Researcher: This site asks a binder to handle charged and greasy side chains together, since its helices set arginines and glutamates beside leucine and tyrosine. The target is the exodeoxyribonuclease 7 small subunit from Alphaproteobacteria, and the binder is a nanobody.

Target: MTDLGTIEEMSFEQAMAELEKTVNRLESGDTPLDESIRLFEYGSRLKKRCEFTLKAAQEKIEKITLDANGVPEGVEEAPF

Starting nanobody: EVQLVESGGGLVQAGGSLRLSCVASGIKFSIALLAWYRQPPGNERDWVATIFIDSPNYADSVKGRFTVSRDNAKNTLYLQMNSLEPEDTATYYCWDDETDIWGQGTLVTVSS

This is the structural model for those sequences.
């Protein structure tokens, strides 16, 4: 069973795109208070999803690089 | 009181189309995070699509075939299903994130 949270089903790309839209709407500055609270909550959950998927990808890339060469080759962030 | 009521399910041949509706009451519909899930016979509930305000997202298995939308004036969430396949056979549920309330479901059967 997959998680019930629909945000946790999103790919990195989906979550990142949604986060960008959410931030842009918040930055507009004319959103009613109750909508702003929902946008902030949504954005916070999307940020966590992006961080989770990015960390998992970084760990996978580091493992692949080490397996191939035994020494990390400029491991900071994979090219995106 | 929060209620979600699905309708529009039925029997359809492969390649066909159906539109599901979910009428919501007791929530602030215009700012709700709403989703469609489906439960194939004998299987677990799977995510189908999510919509927040006017921003939809889809599971890979339905992308390009299904469209989620909402009508804030009618407090109704829609799922337009095109190019249906037998694998789409399931009970479809709508869900509200804030309340964690599910509808009773509407059965969609796609015959080959």
């Amino acid at each position: 069973m997959t998680d019930l949270g629909t945000i946790e089903e999103m790919s990195f790309e989906q979550a990142m795109a949604e986060l960008e839209k959410t931030v842009n709407r918040l930055e507009s500055g004319d959103t009613p208070l109750d909508e702003s609270i929902r946008l902030f909550e949504y954005g916070s959950r999307l940020k966590k999803r992006c961080e989770f998927t990015l960390k998992a990808a970084q760990e996978k890339i580091e493992k692949i690089t080490l397996d191939a060469n035994g020494v990390p080759e400029g491991v900071e962030e994979a090219p995106f | 009181e929060v209620q979600l009521v699905e309708s529009g399910g039925g029997l359809v041949q492969a390649g066909g189309s159906l539109r599901l509706s979910c009428v919501a009451s007791g929530i602030k519909f215009s700012i709700a995070l709403l989703a469609w899930y489906r439960q194939p016979p004998g299987n677990e509930r799977d995510w189908v699509a999510t919509i927040f305000i006017d921003s939809p997202n889809y599971a890979d298995s339905v992308k390009g075939r299904f469209t989620v939308s909402r009508d804030n004036a009618k407090n109704t969430l829609y799922l337009q299903m095109n190019s249906l396949e037998p694998e789409d056979t399931a009970t479809y549920y709508c869900w509200d994130d804030e309340t964690d309330i599910w509808g009773q479901g509407t059965l969609v059967t796609v015959s080959s």

Modeller: The structures and binding effects here are all computed, with none measured at the bench. Numbering runs sequentially along each chain, without an antibody scheme. Each mutant is made from the best nanobody so far, the reference, and compared with it.

Researcher: In the binder's CDR3, W95 rests against target T6. If I drop W95->F from the panel, do I miss a better binder?

Modeller: Yes, keep it; predicted binding is far better, and it becomes the reference. F95 only grazes T6, but binder A35 now meets that threonine, and binder Y37 packs against and hydrogen-bonds to target E9. The smaller ring may let the surrounding surface settle closer.

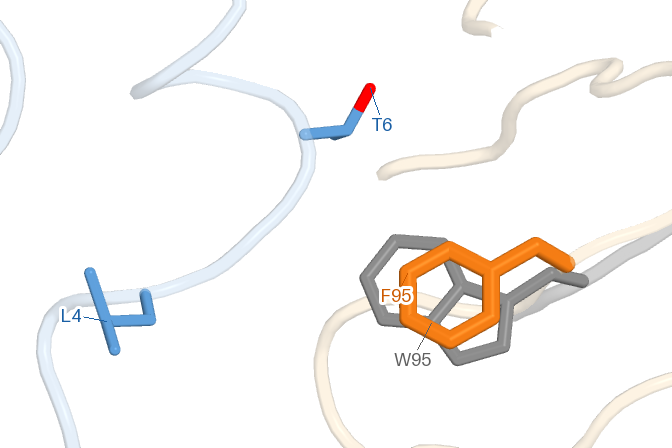
W95->F near target L4 and T6, with the old side chain gray, the new one orange and target residues blue. Dashes in these pictures mark polar contacts in a single prediction; some don't hold up in repeat predictions, and the text doesn't count them.

Researcher: Binder A35 touches target T6, and S55 hydrogen-bonds to target E18 and K21. Binder D97 lies against target T6, hydrogen-bonds to its backbone and forms a salt bridge with target R45. Is the mutant with A35->N, S55->Y and D97->H stronger or weaker?

Modeller: Far weaker, by prediction, with no reliable bound structure. All three side chains grow, so crowding is plausible, but I can't single one out.

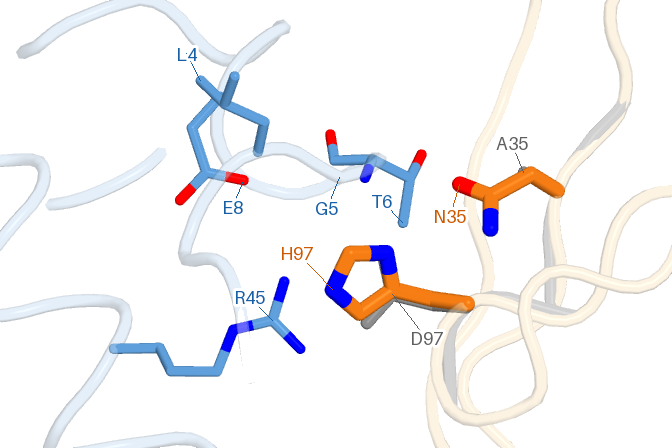
D97->H and A35->N overlaid on the reference pose, near target T6, E8 and R45.

Researcher: Any binding penalty from D97->S alone, replacing the aspartate that holds target T6 and R45?

Modeller: Yes, a large predicted penalty. S97 merely brushes target L4 and T6, losing the salt bridge and backbone hydrogen bond. Binder A35 also loses its packing on T6, and binder W47 its hydrogen bond there, suggesting that the whole patch loosens in this mutant.

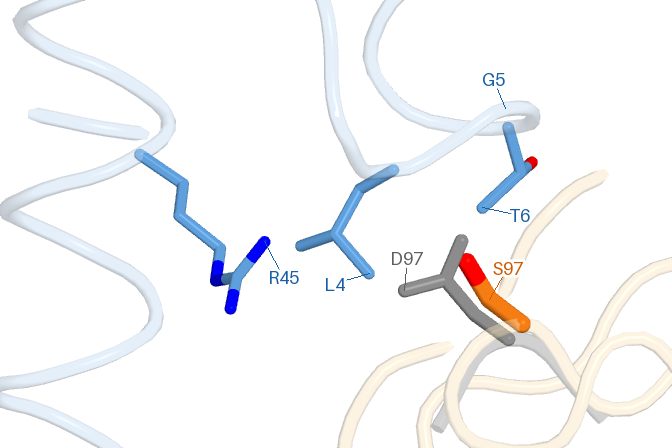
D97->S beside target L4, G5, T6 and R45.

Researcher: In CDR1, I31 lies against target D34, E35 and R38, with a backbone hydrogen bond to R38. In which direction does I31->L push binding?

Modeller: Upward in the predictions, so L31 joins F95 in the reference. Leucine keeps the same contacts, while binder K28 regains a salt bridge to target D34 that the starting design has. Moving the branch point away from the backbone may help the loop fit.

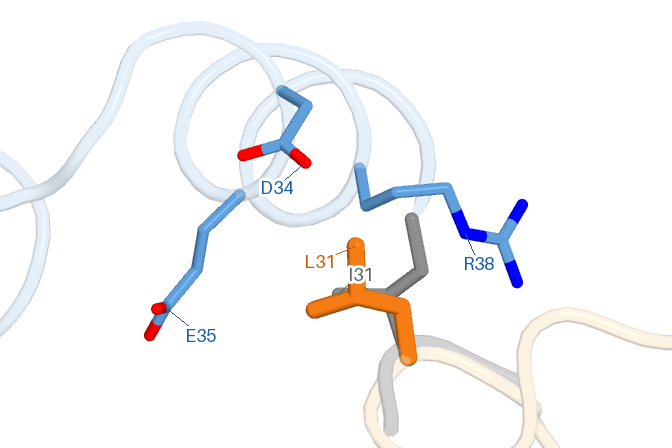
I31->L beside target D34, E35 and R38.

Researcher: In CDR2, D54 forms a salt bridge with target R25. I'm tempted to drop D54->L. Would I be missing a better binder?

Modeller: No, drop it; predicted binding falls sharply, and no convincing complex emerges. Leucine cannot pair with the arginine's charge, which probably explains the loss.

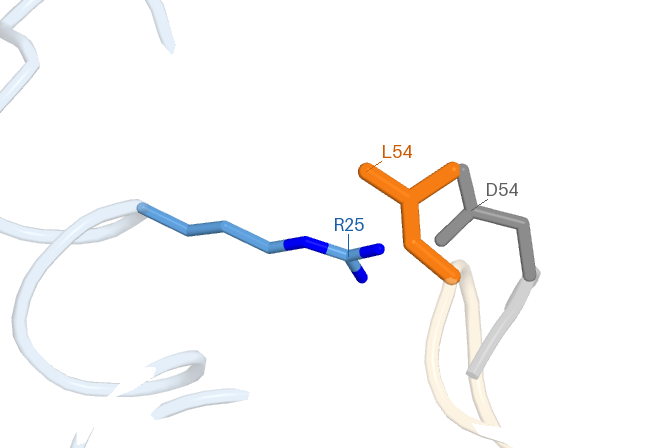
D54->L overlaid on the reference pose, beside target R25.

Researcher: Binder S55 hydrogen-bonds to target E18. Which better describes S55->H, stronger than the reference or weaker?

Modeller: Much weaker, as modelled. Histidine keeps that hydrogen bond and adds packing against target E18 and K21, so the contacts don't explain the decline. Perhaps a ring is costly to fit between these charged side chains.

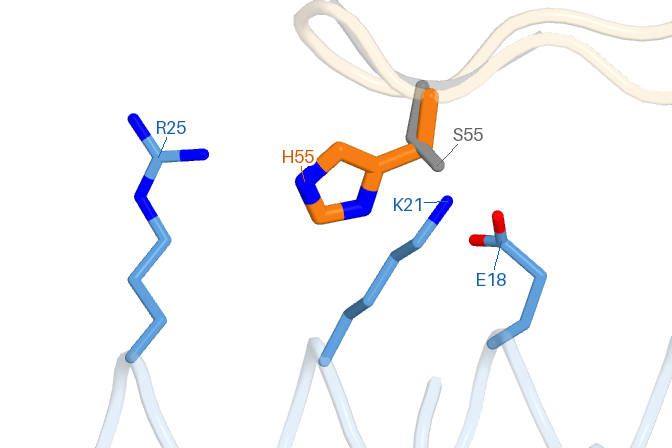
S55->H beside target E18, K21 and R25.

Researcher: D97->E lengthens the binder's acid at target T6 and R45. Is there a penalty?

Modeller: Yes, a heavy one is predicted. E97 keeps the backbone hydrogen bond and salt bridge, but comes close to target E8, and contacts shift elsewhere. The extra methylene may carry its negative charge into repulsion with that glutamate.

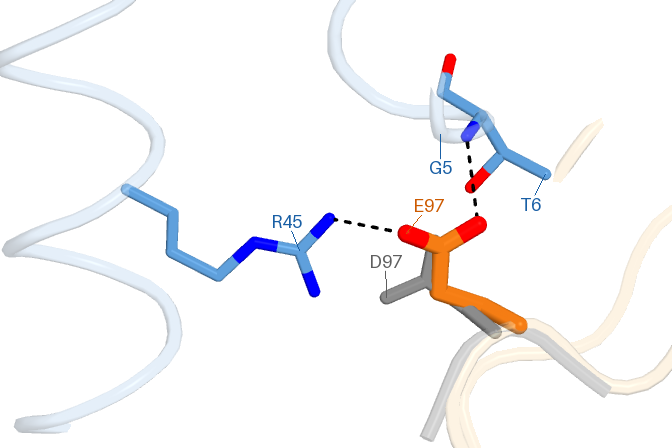
D97->E beside target G5, T6 and R45.

Researcher: Binder L31 covers target D34, E35 and R38. Which way does L31->G move binding?

Modeller: Steeply downward, the predictions say. The backbone hydrogen bond to R38 survives, but the packing disappears. The side chain therefore seems to matter, and glycine may also make the loop too flexible.

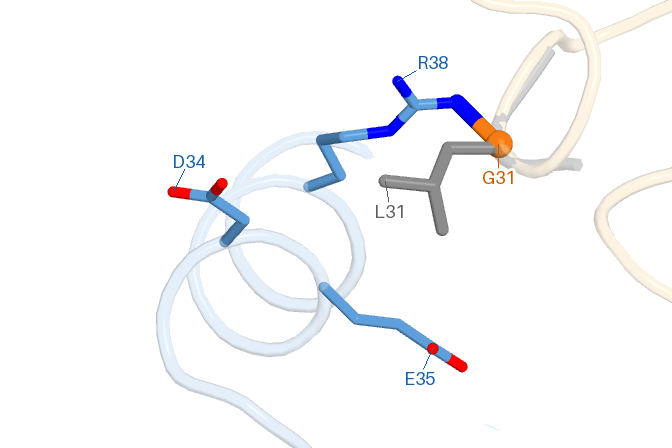
L31->G beside target D34, E35 and R38.

Researcher: Binder L33 touches target T6, I7 and Y42, F52 lies against target R38 and Y42, and Y58 makes a backbone hydrogen bond to target Q14. Would skipping the mutant with L33->A, F52->L and Y58->A cost me a better binder?

Modeller: No, skip it; expected binding is far worse, and its placement on the target is uncertain. Shrinking all three probably strips away packing surface, though their effects can't be separated.

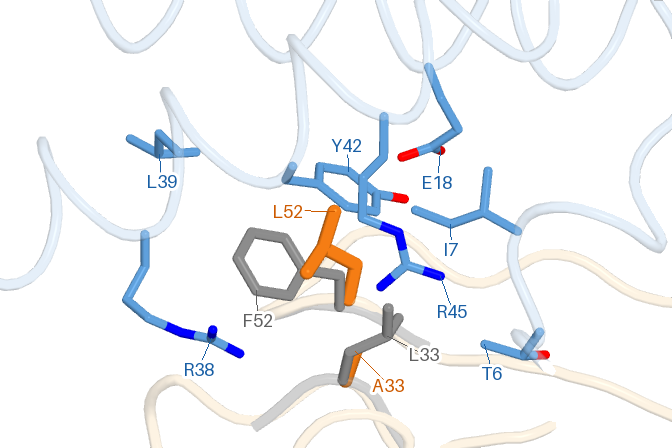
F52->L and L33->A overlaid on the reference pose, near target T6, I7, R38 and Y42.

Researcher: D97->P replaces the binder's link to target R45 and the T6 backbone. Stronger or weaker?

Modeller: Far weaker in the computation, with no dependable pose to inspect. Proline offers no polar side chain and constrains the backbone, so it may distort CDR3.

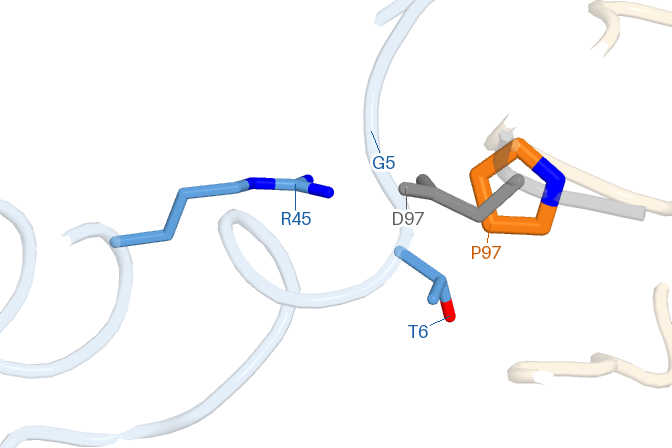
D97->P overlaid on the reference pose, near target G5, T6 and R45.

Researcher: Binder K28 pairs with target D34, A35 touches target T6, and N57 sits against target M10 and E18, hydrogen-bonding to the latter. Any penalty from combining K28->N, A35->L and N57->M?

Modeller: Yes, a severe computed penalty, and the complex is too uncertain to read. Crowding at binder position 35 or losing the polar group at 57 could contribute, but neither is isolated.

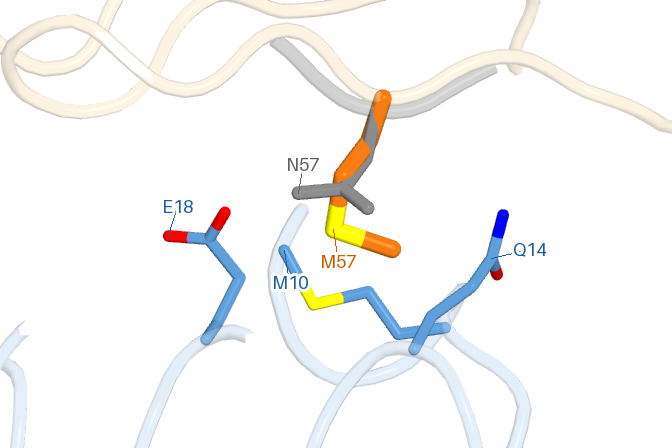
N57->M overlaid on the reference pose, near target M10, Q14 and E18.

Researcher: Binder L31 and F52 both press on target R38 and its neighbors, while binder A32 only skims it. Where do L31->I, A32->S and F52->L together push binding?

Modeller: Far downward, by prediction, leaving no trustworthy bound arrangement. Returning to I31 undoes an earlier gain and probably accounts for some of this. The shares of the other substitutions are unknown.

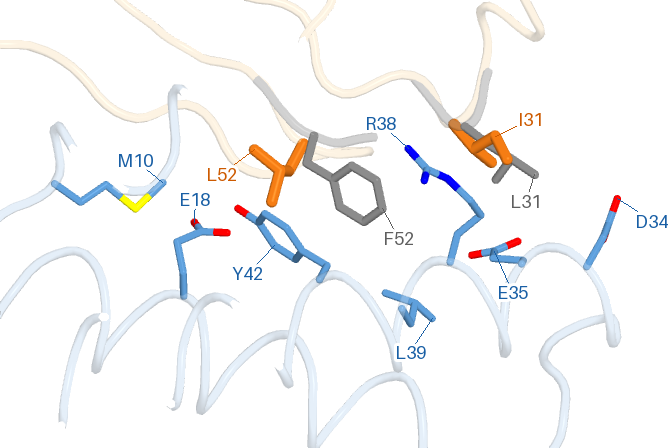
L31->I and F52->L overlaid on the reference pose, near target D34, E35, R38 and Y42.

Researcher: Binder T50 hydrogen-bonds to target T6, N57 to target E18, and D97 engages target T6 and R45. If I leave out the mutant with T50->S, N57->D and D97->N, do I miss an improvement?

Modeller: No, leave it out; modelled binding declines greatly, and the nanobody finds no clear placement. These look conservative, yet they put an acid near target E18 and remove one near target R45. That mismatch is a possible cause, as is losing threonine's methyl group.

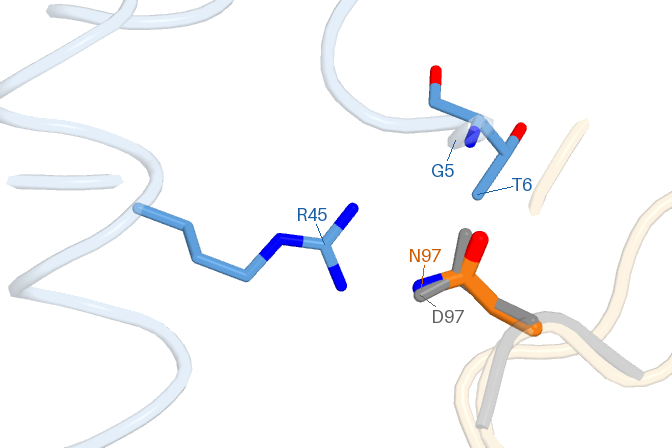
D97->N overlaid on the reference pose, near target G5, T6 and R45.

Researcher: Binder I53 rests on target R25 and E35, Y58 has its backbone bond to target Q14, and F95 grazes target T6. Do I53->V, Y58->E and F95->N make a stronger binder or a weaker one?

Modeller: A weaker one is predicted. E58 keeps the backbone bond, but V53 scarcely reaches R25 and N95 has no lasting target contact. Binder L33 also leaves target Y42, and binder Y37 leaves target E9. Reduced hydrophobic bulk may be responsible, though no single substitution can be blamed.

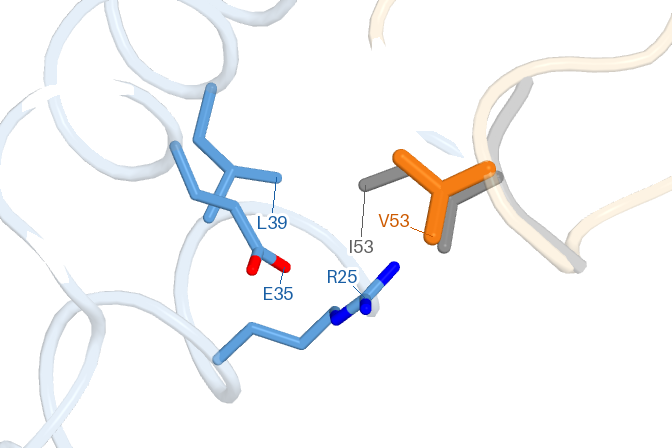
I53->V beside target R25, E35 and L39.

Researcher: With L31 in the reference, binder D97 still holds target T6 and R45. Any penalty from D97->S in this background?

Modeller: None, and no bonus either; predicted binding is about the same, so the reference keeps D97. Serine loses the salt bridge but this time retains the packing and backbone hydrogen bond at T6, while binder E98 gains contact with target R38. Holding T6 may matter more than pairing with R45. The two serine mutants differ only at position 31, and the contacts don't show why that changes the result.

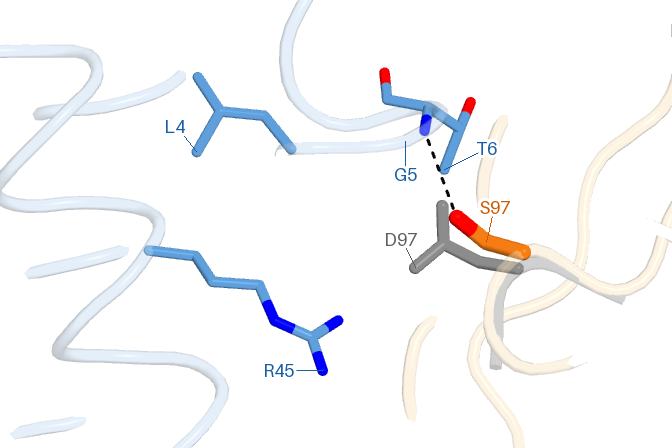
D97->S in the L31 background, beside target L4, G5, T6 and R45.

Researcher: Binder K28 bridges to target D34, L33 touches target T6, I7 and Y42, and I53 meets target R25 and E35. In which direction do K28->D, L33->I and I53->L push binding?

Modeller: Upward, as computed, and all three enter the reference. D28 has no stable target contact, I33 keeps only Y42, and L53 adds target L39 to its partners. Binder Y37 and F95 now sit against target T6. Better packing may outweigh the lost salt bridge, but the credit belongs to the set.

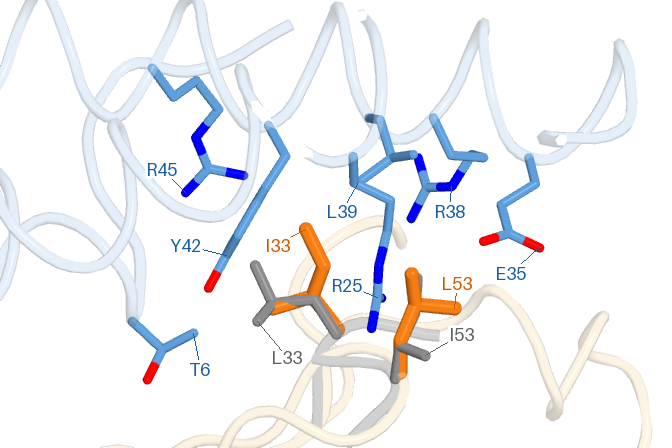
L33->I and I53->L near target T6, R25, E35, L39 and Y42.

Researcher: Binder L31 covers target D34, E35 and R38, F52 covers target R38, L39 and Y42, and N57 touches target M10 and hydrogen-bonds to target E18. Would dropping the mutant with L31->W, F52->I and N57->L mean missing a better binder?

Modeller: No, drop it; predicted binding is far poorer, without a credible docked structure. An oversized residue at 31, the missing ring at 52 or the missing amide at 57 could each contribute.

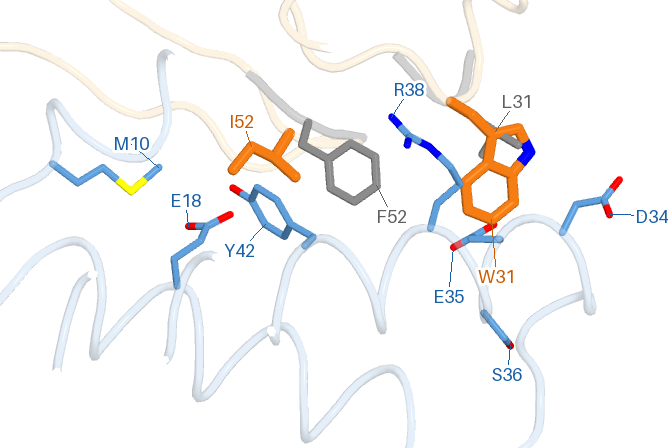
L31->W and F52->I overlaid on the reference pose, near target D34, E35, R38 and Y42.

Researcher: Which design comes out best overall?

Modeller: The one carrying W95->F, I31->L, K28->D, L33->I and I53->L. It is predicted to bind far better than the start, with a confidently modelled interface.

Final nanobody: EVQLVESGGGLVQAGGSLRLSCVASGIDFSLAILAWYRQPPGNERDWVATIFLDSPNYADSVKGRFTVSRDNAKNTLYLQMNSLEPEDTATYYCFDDETDIWGQGTLVTVSS

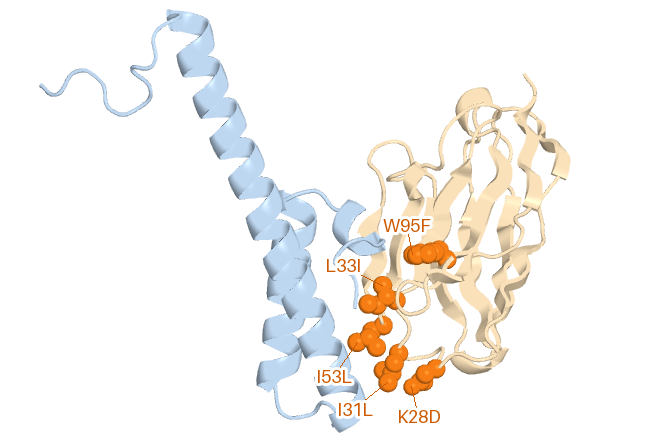
The whole final complex, with the target pale blue, the binder pale orange and side chains that differ from the start as orange spheres.

Researcher: So what does this target want from a binder?

Modeller: The predictions favor a close fit around target T6 and E9, supplied by binder A35, Y37, W47, T50, F95 and D97, with phenylalanine preferred to tryptophan at 95. Aspartate is the dependable choice at 97, reaching both the T6 backbone and target R45. Serine matches it in only one background.

Along target D34 to Y42, they favor hydrophobic packing, most clearly leucine at binder position 31. Binder I33 and L53 are supported only together with D28, a combination that does without the salt bridge to target D34. Binder F52 looks worth keeping, although it is never changed alone. Toward target E18, K21 and R25, they favor compact polar partners: binder D54, S55 and, less certainly, N57.

For predicted binding, avoid glycine at binder position 31, leucine in place of the acid at 54, a bulky ring at 55, and glutamate or proline at 97.